# Swapping side chains on a nanobody against XkdF

The target is the phage-like element PBSX protein XkdF, from an uncultured Caudovirales phage.

Target sequence, possibly one domain of the protein: MATRSRIGVELEGGKVISVYCHHDGYISGVGTDLMEKFPNGTDSSEVEEYIKEGDRSSVDLSYKEWRDERCPPKRRETVSLFFDGDIEEYGYLYTAEGEWLVKKSGSQVERDPVPLAYVLSGTVNI

Starting nanobody, numbered sequentially along the chain: DVQLVESGGGLVQPGGSLRLSCAASESISSIDLLAWYRQGPGEQRELVAVIFSSGESYYADSVKGRFTISRDNAKNMVYLLMSNLRPEDTAVYYCNRIAHRPWGQGTQVTVSS

Here is the predicted structure of the unmutated complex.
């Protein structure tokens, strides 16, 4: 079964653009790959350009490359709306502060988004 | 929505101490992550410290050993105790929930002789 995720970036003014990612959405998959590709402190314009490429099969494989399909990013009015309930299991957001946040959706225990670095280090479990 | 209001900033000499306060309009006992951020002149806002509902806390490397975040759920307060202050700690300090917008007004801390 694919573990699905959404990947977003906070824009100037607090809006978010995001894409769907079909595979490996769990922390050791998409989470690890995003932090490696775009470490905290990365210029958010780099993440924005990546998100503008559209929906993805995985962090390194776009739908265009995978199935010759392009599904453009979605716009969300706020960071909170990006993280609010959906069928994707994980949400990853690069904030205007230059850090990744992650939330696992659909858990029995609803948690606030947490810094991805703390989850990757094993400091926080989600 | 819970509103968070920062206070306690001021002018302090290098090596000095200051305690910032963050008053919540509602109970914070159900809020897992509360954080202090800061923004220096011409800089991007950065995470300074985070505290979980468990009481566990984490710090940016630049402030480890000098700053202590704490929370008092009974009083709906979050604190940042700053010790051994340096000029580079000069910033507007913001208290917020992780991933929450908008930001409050913040409280100015100026470290200068």
């Amino acid at each position: 079964m694919a573990t699905r995720s959404r990947i977003g970036v906070e824009l100037e003014g607090g809006k978010v653009i995001s894409v769907y990612c079909h595979h490996d959405g769990y922390i050791s998959g998409v989470g690890t790959d995003l932090m490696e590709k775009f470490p905290n402190g990365t210029d958010s314009s780099e993440v924005e350009e990546y998100i503008k490429e559209g929906d993805r099969s995985s962090v390194d494989l776009s739908y265009k490359e995978w199935r010759d399909e392009r599904c453009p990013p979605k716009r969300r009015e706020t960071v909170s709306l990006f993280f609010d309930g959906d069928i994707e299991e994980y949400g990853y957001l690069y904030t205007a502060e230059g850090e990744w946040l992650v939330k696992k959706s659909g858990s029995q225990v609803e948690r606030d988004p947490v810094p991805l670095a703390y989850v990757l280090s094993g400091t926080v479990n989600i | 929505d819970v509103q968070l209001v920062e206070s306690g900033g001021g002018l302090v000499q290098p090596g000095g101490s200051l305690r910032l306060s963050c008053a919540a309009s509602e109970s914070i006992s159900s809020i897992d992550l509360l954080a202090w951020y800061r923004q220096g002149p011409g800089e991007q806002r950065e995470l300074v410290a985070v505290i979980f509902s468990s009481g566990e806390s984490y710090y940016a490397d630049s402030v480890k050993g000098r700053f202590t975040i704490s929370r008092d759920n009974a009083k709906n307060m979050v604190y940042l105790l700053m010790s051994n202050l340096r000029p580079e700690d000069t910033a507007v300090y913001y208290c917020n929930r992780i991933a929450h917008r908008p930001w409050g007004q913040g409280t100015q801390v100026t470290v200068s002789s």

All structures and binding effects here are computed predictions, and none has been measured.

## 1. Ala99Ile

Does Ala99Ile, in the binder's CDR3, affect predicted binding? It seems to: modelled binding weakens, so the starting design remains the current lead.

Ala99 rests against the target's Phe83 and Pro113. Isoleucine might seem a natural partner for these nonpolar rings, but the variant yields no reliable model of the complex. Its branched side chain may need more room than the site offers.

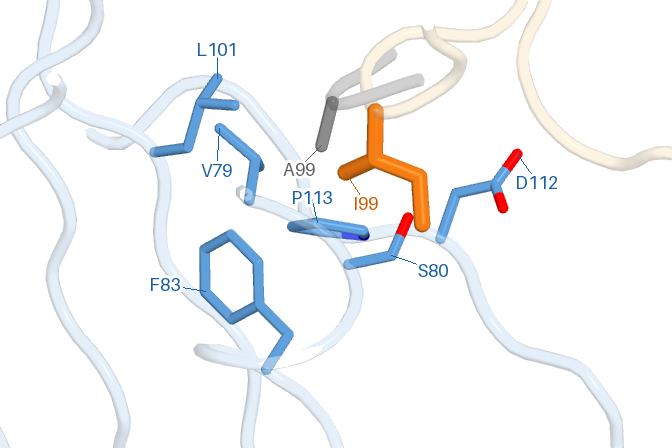
Ala99Ile near the target's Val79, Phe83 and Pro113, with the old side chain gray, the new one orange and target residues blue. In every panel, a dashed line is a polar contact in that particular model; the discussion ignores those that don't recur across predictions.

## 2. Tyr58Ile

With Tyr58Ile in CDR2, does the binder become less sticky in the model? No, it is predicted to become stickier, and this variant becomes the current lead.

Tyrosine and isoleucine both lie against the target's Tyr118 and Thr123, so the contacts alone do not explain the gain. A compact aliphatic side chain may simply fit this surface better than a broad ring with a hydroxyl.

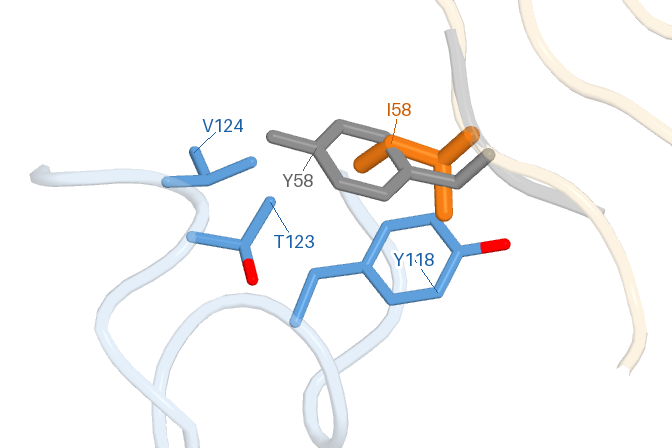
Tyr58Ile beside the target's Tyr118, Thr123 and Val124.

## 3. Asp32Pro

Can Asp32Pro, in CDR1, be regarded as beneficial for predicted engagement of the target? No, it makes little difference, and the current lead keeps Asp32.

The aspartate forms a salt bridge with the target's Arg111. Proline has no charge and instead leans on the neighbouring Asp112. Either the new contact compensates or the bridge contributes little, as is common for charge pairs exposed to water.

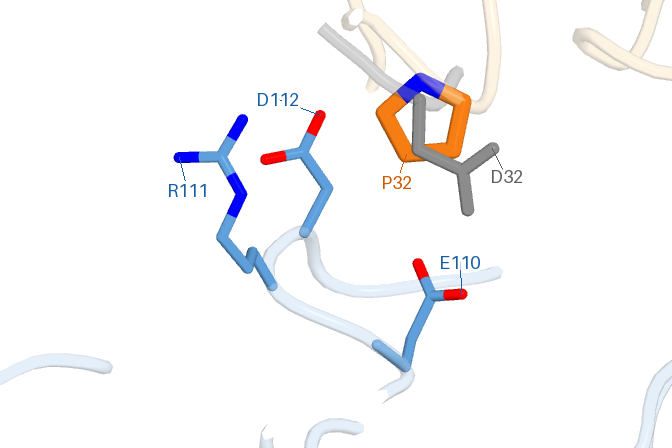
Asp32Pro with the target's Glu110, Arg111 and Asp112.

## 4. Arg97His

If I introduce Arg97His in CDR3, does predicted binding go down? Yes, it drops sharply, and the swap is discarded.

In the current lead, the binder's Arg97 only grazes the target's Asp112, although the two form a salt bridge in the starting design. With histidine, the model cannot place the binder with confidence. Histidine is shorter and mostly uncharged at neutral pH, so arginine's reach and charge may matter more than the light contact suggests.

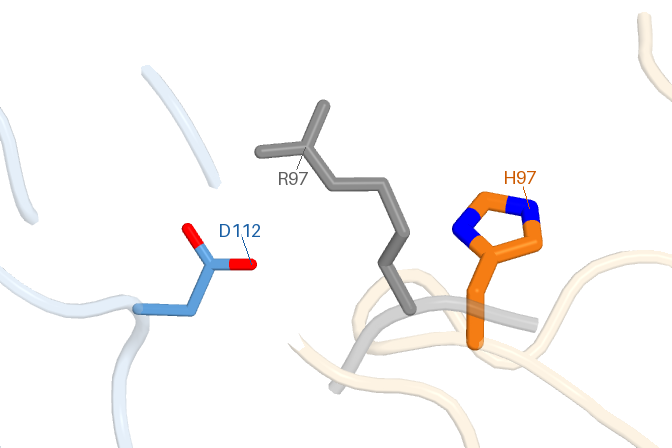
Arg97His near the target's Asp112.

## 5. Phe52Tyr

Does Phe52Tyr, in CDR2, change how the binder is expected to bind? It seems to: predicted binding weakens greatly, and the current lead is unchanged.

Phe52 sits against the target's Val124. Tyrosine adds just a hydroxyl, yet no dependable bound arrangement emerges. The extra length and polarity may be hard to accommodate beside a valine, whose side chain offers no hydrogen-bond partner.

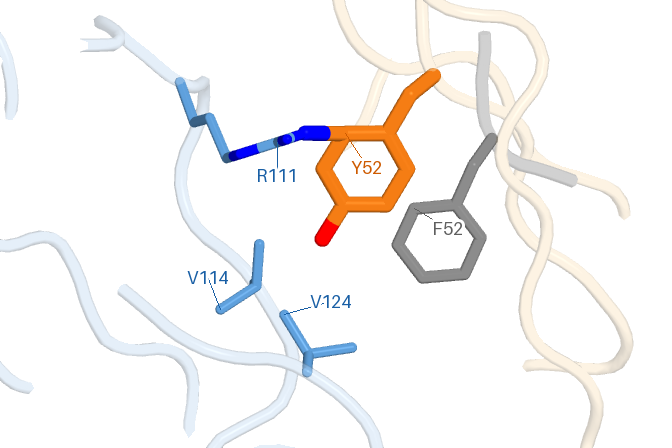
Phe52Tyr among the target's Arg111, Val114 and Val124.

## 6. Arg101Gln

Is the binder predicted to be less sticky with Arg101Gln in CDR3? Yes, far less sticky in the model, so Arg101 stays.

This arginine forms salt bridges with the target's Glu10 and Glu97 while lying against Val79. Glutamine is polar, but shorter and neutral, and the modelled complex becomes too uncertain to read contacts from. Removing the positive charge between these acidic side chains is the likely cause.

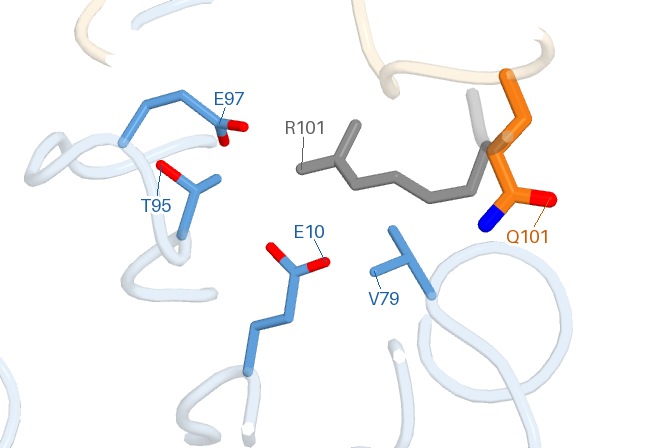
Arg101Gln with the target's Glu10, Val79 and Glu97.

## 7. Phe52Leu

Does Phe52Leu, in CDR2, count as beneficial for modelled engagement? Yes, the predicted benefit is large, and Leu52 joins Ile58 in the current lead.

The contacts do not account for this. Leucine only brushes the target's Val124, against which phenylalanine rested. This model also loses the salt bridges from the binder's Asp32 to the target's Arg111 and from the binder's Arg45 to the target's Glu97. One possibility is that a less bulky nonpolar side chain lets the surrounding surfaces settle together more comfortably.

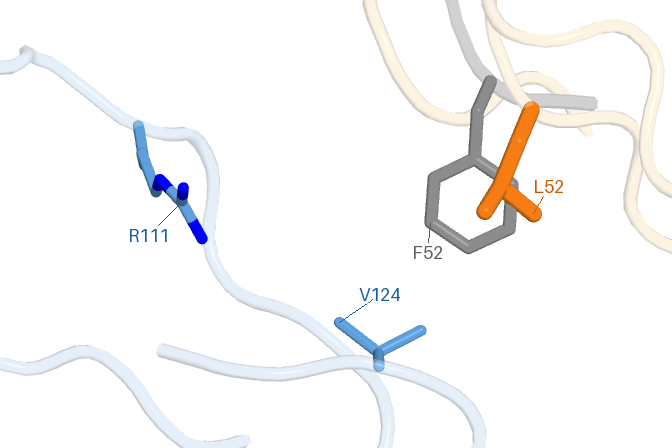
Phe52Leu next to the target's Arg111 and Val124.

## 8. Val50Thr

So if I introduce Val50Thr in CDR2, does computed binding fall? No, it goes up, and Thr50 is carried forward with Leu52 and Ile58.

Valine lies against the target's Tyr118. Threonine has nearly the same shape, with a hydroxyl in place of a methyl, so it preserves that contact and adds a hydrogen bond to Tyr118. Elsewhere, the binder's framework Leu47 regains contact with the target's Glu99. The gain plausibly comes from adding a polar group where a partner is available, without disturbing the fit.

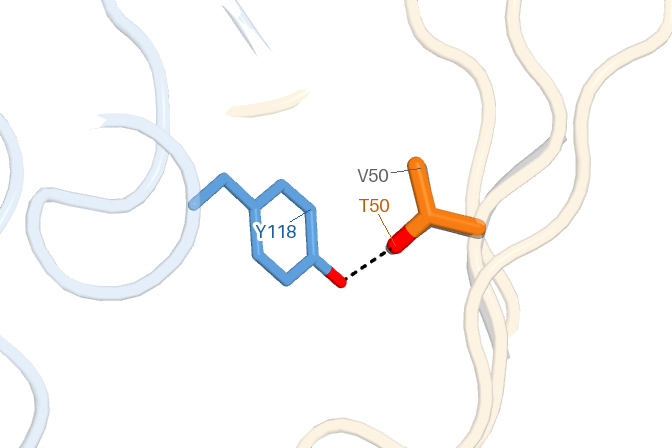
Val50Thr beside the target's Tyr118.

## 9. Arg101Trp

Does Arg101Trp, in CDR3, have any effect on predicted binding? It seems to: modelled binding is much weaker, and the current lead stands.

Tryptophan maintains the contact with the target's Val79 but cannot reproduce arginine's salt bridges to Glu10 and Glu97. The hydrogen bond from the binder's framework Tyr37 to the target's Glu99 also disappears. A large nonpolar surface appears to be a poor substitute for charge here.

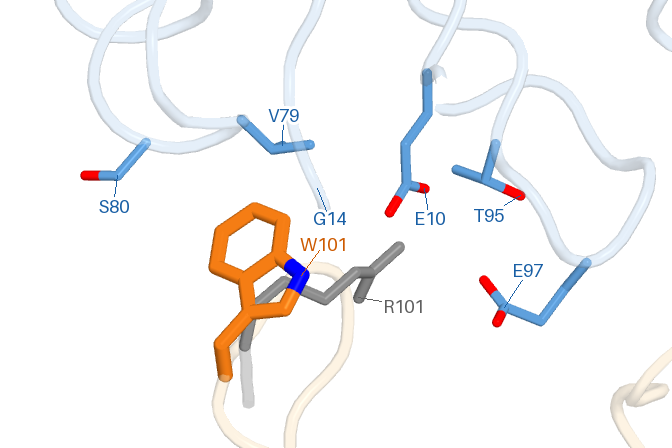
Arg101Trp near the target's Glu10, Val79 and Glu97.

## 10. Leu52Ile

Would Leu52Ile, in CDR2, make the binder less sticky in the model? No, it is predicted to be about equally sticky, and Leu52 is retained.

Like leucine, isoleucine makes only glancing contact with the target's Val124, and it also skims Arg111. The binder's Leu47 loses its contact with the target's Glu99, at no evident net cost. These isomers share size and nonpolar character, which seem to count for more here than where the chain branches.

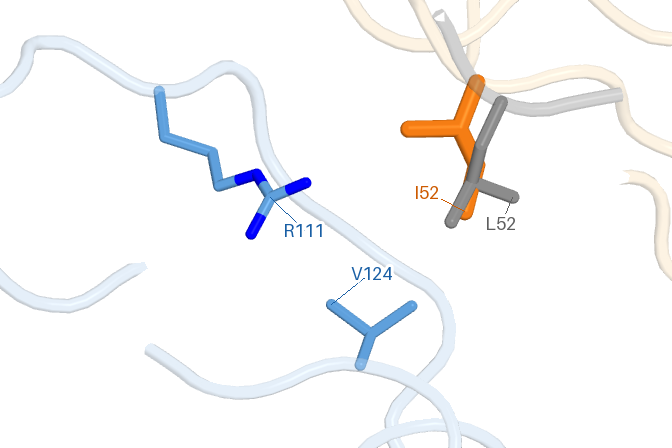
Leu52Ile with the target's Arg111 and Val124.

## 11. Leu33His

Can Leu33His, in CDR1, be considered helpful for predicted engagement? No, it is strongly detrimental in the model and is not kept.

The binder's Leu33 nestles against the target's Val114 and Tyr118. Histidine reaches Val114 but loses Tyr118, and the binder's Leu47 also parts from the target's Glu99. A flat, polar ring is probably ill suited to a hydrophobic patch that leucine covers well.

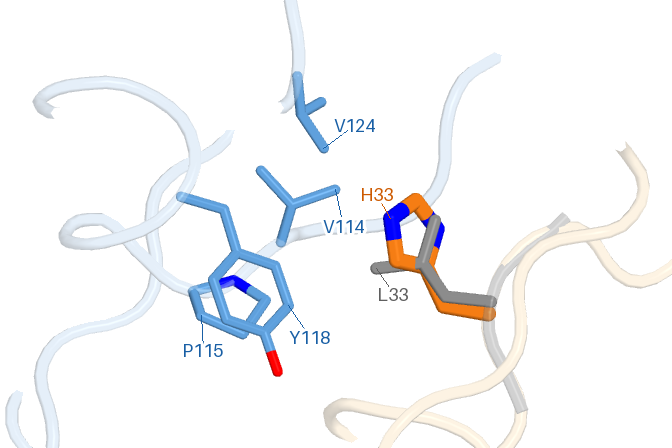
Leu33His among the target's Val114, Pro115 and Tyr118.

## 12. Ile58Tyr

If I introduce Ile58Tyr in CDR2, is binding expected to go down? Yes, predicted binding drops, so Ile58 stays.

This swap reverses step 2, now with Thr50 and Leu52 present. Both side chains again meet the target's Tyr118 and Thr123, leaving no lost contact to blame. Isoleucine comes out ahead in both settings, which suggests that its advantage does not depend on the other CDR2 swaps.

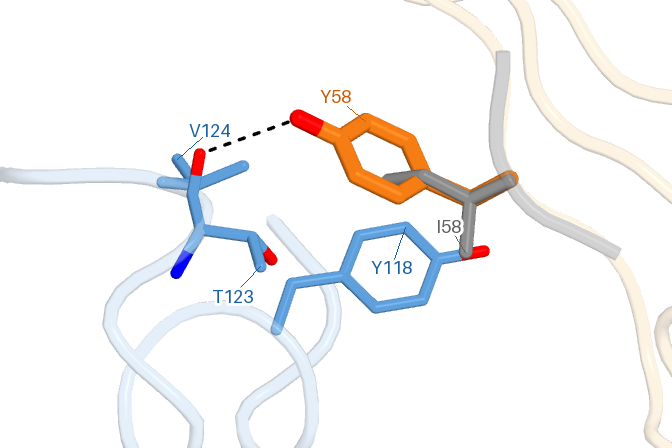
Ile58Tyr next to the target's Tyr118, Thr123 and Val124.

## 13. Arg101Asn

Does Arg101Asn, in CDR3, alter the predicted interaction? It seems to: computed binding weakens severely, and the current lead keeps its arginine.

Asparagine scarcely reaches the target's Glu10 and Val79. The salt bridges to Glu10 and Glu97 are gone, as is the hydrogen bond between the binder's Tyr37 and the target's Glu99. Glutamine, tryptophan and asparagine differ widely in size, but all lack a positive charge, the simplest explanation for their shared outcome.

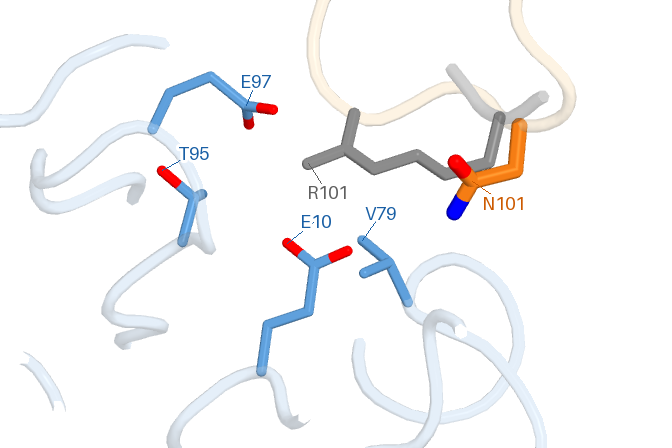
Arg101Asn beside the target's Glu10, Val79 and Glu97.

## 14. Leu52Gly

With Leu52Gly in CDR2, does the modelled binder lose stickiness? Yes, it is predicted to be much less sticky, and the swap is set aside.

Glycine gives up leucine's light touch on the target's Val124 and makes no lasting contact of its own. The binder's Leu33 also loses the target's Tyr118. Leucine may therefore support neighbouring side chains or steady the loop. Taken together, the swaps here suggest a size window, with aromatic rings too large and glycine too small.

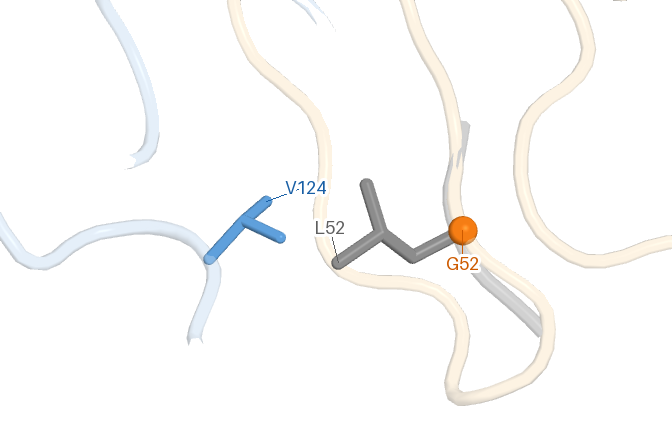
Leu52Gly near the target's Val124.

## 15. Asp32Glu

Is Asp32Glu, in CDR1, beneficial for computed engagement of the target? No, it is predicted to be inconsequential, and Asp32 remains.

The salt bridge to the target's Arg111 is present again in the current lead, and glutamate forms it too. The charge is the same, and the flexible arginine can presumably adjust to a partner that is longer by a methylene group.

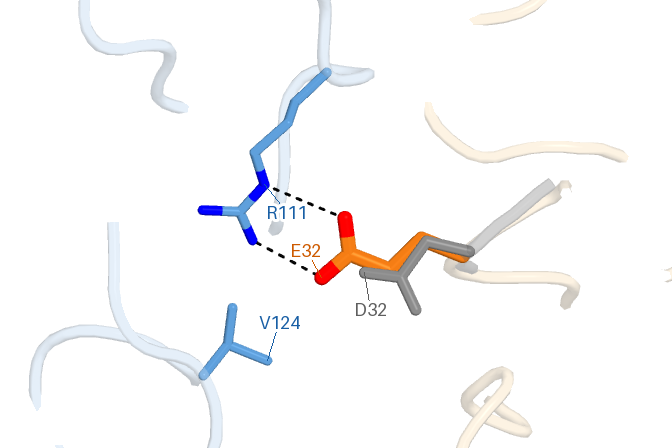
Asp32Glu with the target's Arg111 and Val124.

## 16. Ile98Ser

So if I introduce Ile98Ser in CDR3, does predicted binding decline? Yes, it drops steeply, and the current lead holds.

The binder's Ile98 fits against the target's Leu101, Val114 and Pro115. Serine trades all of this for a hydrogen bond to the backbone of the target's Pro113. Whereas Val50Thr adds a hydrogen bond and preserves shape, this swap probably leaves a hydrophobic hollow unfilled, and the new bond does not make up for it.

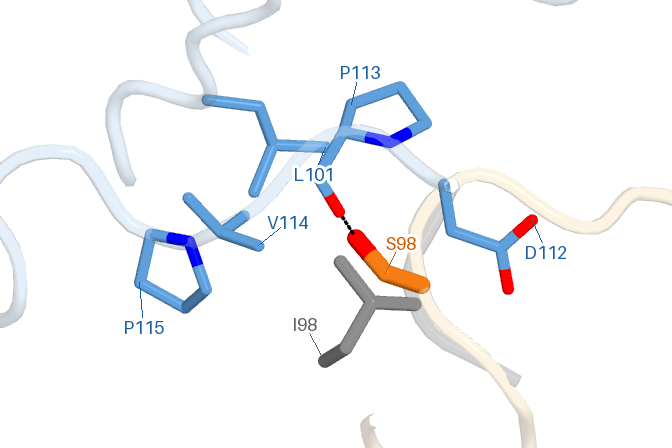
Ile98Ser among the target's Leu101, Pro113, Val114 and Pro115.

## 17. Asp32Asn

Does Asp32Asn, in CDR1, affect modelled binding? It doesn't appear to: the prediction is about the same, and the current lead is unchanged.

Asparagine resembles aspartate in shape but is neutral. It replaces the salt bridge to the target's Arg111 with a hydrogen bond to Glu110. Since proline and glutamate are also tolerated, this position seems to need neither a negative charge nor one particular partner.

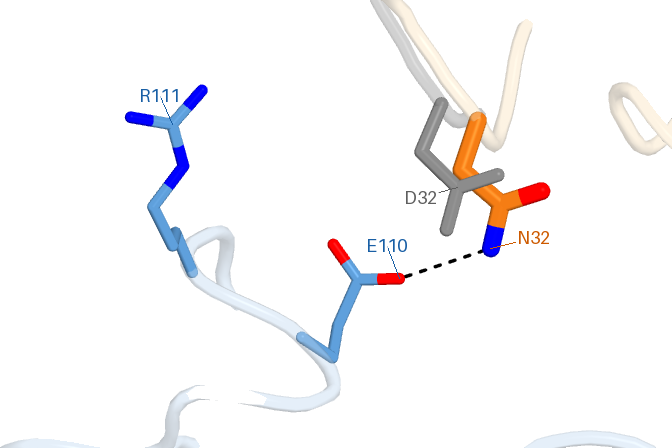
Asp32Asn beside the target's Glu110 and Arg111.

## 18. Ala99Leu

Does Ala99Leu, in CDR3, leave the binder less sticky in the model? Yes, it is predicted to be far less sticky, so Ala99 stays.

In the current lead, alanine touches the target's Pro113, and leucine extends to Val79 and Phe83 as well. However, the binder's Arg101 loses the target's Val79, and the binder's Leu47 loses the target's Glu99. Together with Ala99Ile, this points to crowding: a larger side chain can gain contacts of its own while displacing others.

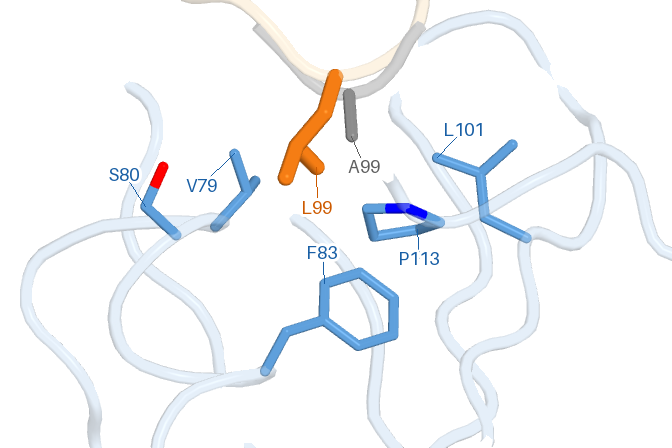
Ala99Leu with the target's Val79, Phe83 and Pro113.

## 19. Glu56Ser

Can Glu56Ser, in CDR2, be regarded as a benefit to predicted engagement? No, it has little effect in the model and is not carried forward.

The binder's Glu56 makes only faint contact with the target's Thr123, and serine has no persistent partner. The position probably lies at the rim of the interface, where losing length and charge costs little.

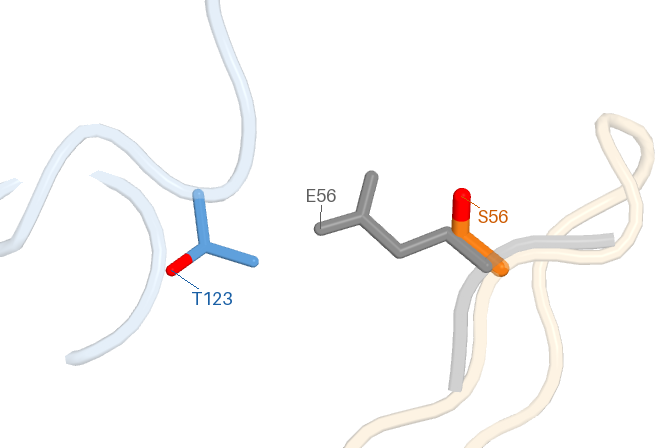
Glu56Ser near the target's Thr123.

## What this target wants from a binder

The best design overall is the lead from step 8, Val50Thr/Phe52Leu/Tyr58Ile. It has a confidently modelled interface and is predicted to bind far better than the starting nanobody.

Its sequence is: DVQLVESGGGLVQPGGSLRLSCAASESISSIDLLAWYRQGPGEQRELVATILSSGESIYADSVKGRFTISRDNAKNMVYLLMSNLRPEDTAVYYCNRIAHRPWGQGTQVTVSS

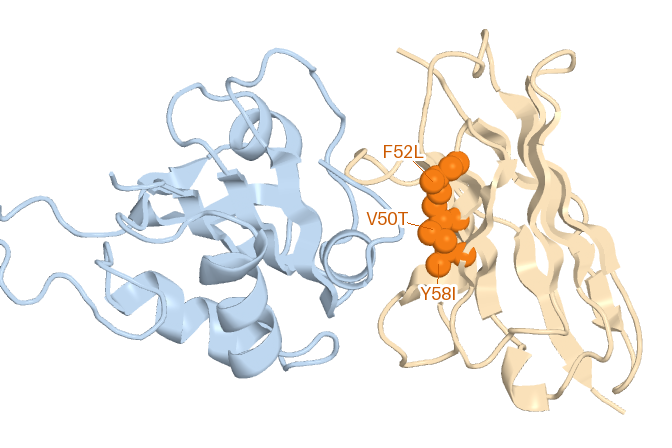
The whole final complex, with the target pale blue, the binder pale orange and the Val50Thr/Phe52Leu/Tyr58Ile side chains as orange spheres.

In CDR3, the predictions favor long, positively charged side chains facing the target's acidic residues: Arg101 for Glu10 and Glu97, and Arg97 for Asp112. They also favor hydrophobic bulk at the binder's Ile98, against the target's Leu101, Val114 and Pro115, and a small side chain at the binder's Ala99.

Around the target's Val114, Tyr118, Thr123 and Val124, they favor medium-sized aliphatic residues on the binder: Leu33, leucine or isoleucine at 52, and Ile58. The binder's Thr50 supplies a hydroxyl for Tyr118 while keeping valine's shape.

The binder's framework residues Tyr37, Gln44, Arg45, Leu47 and Trp103 meet the target's stretch of Ala96, Glu97 and Glu99, but no step swaps them, so their preferences are unknown. Binder positions 32 and 56 tolerate the swaps tried, with no predicted gain.

The predictions argue against neutralizing either CDR3 arginine, enlarging Ala99, putting polar residues at 33 or 98, using aromatic rings at 52 or 58, and reducing 52 to glycine.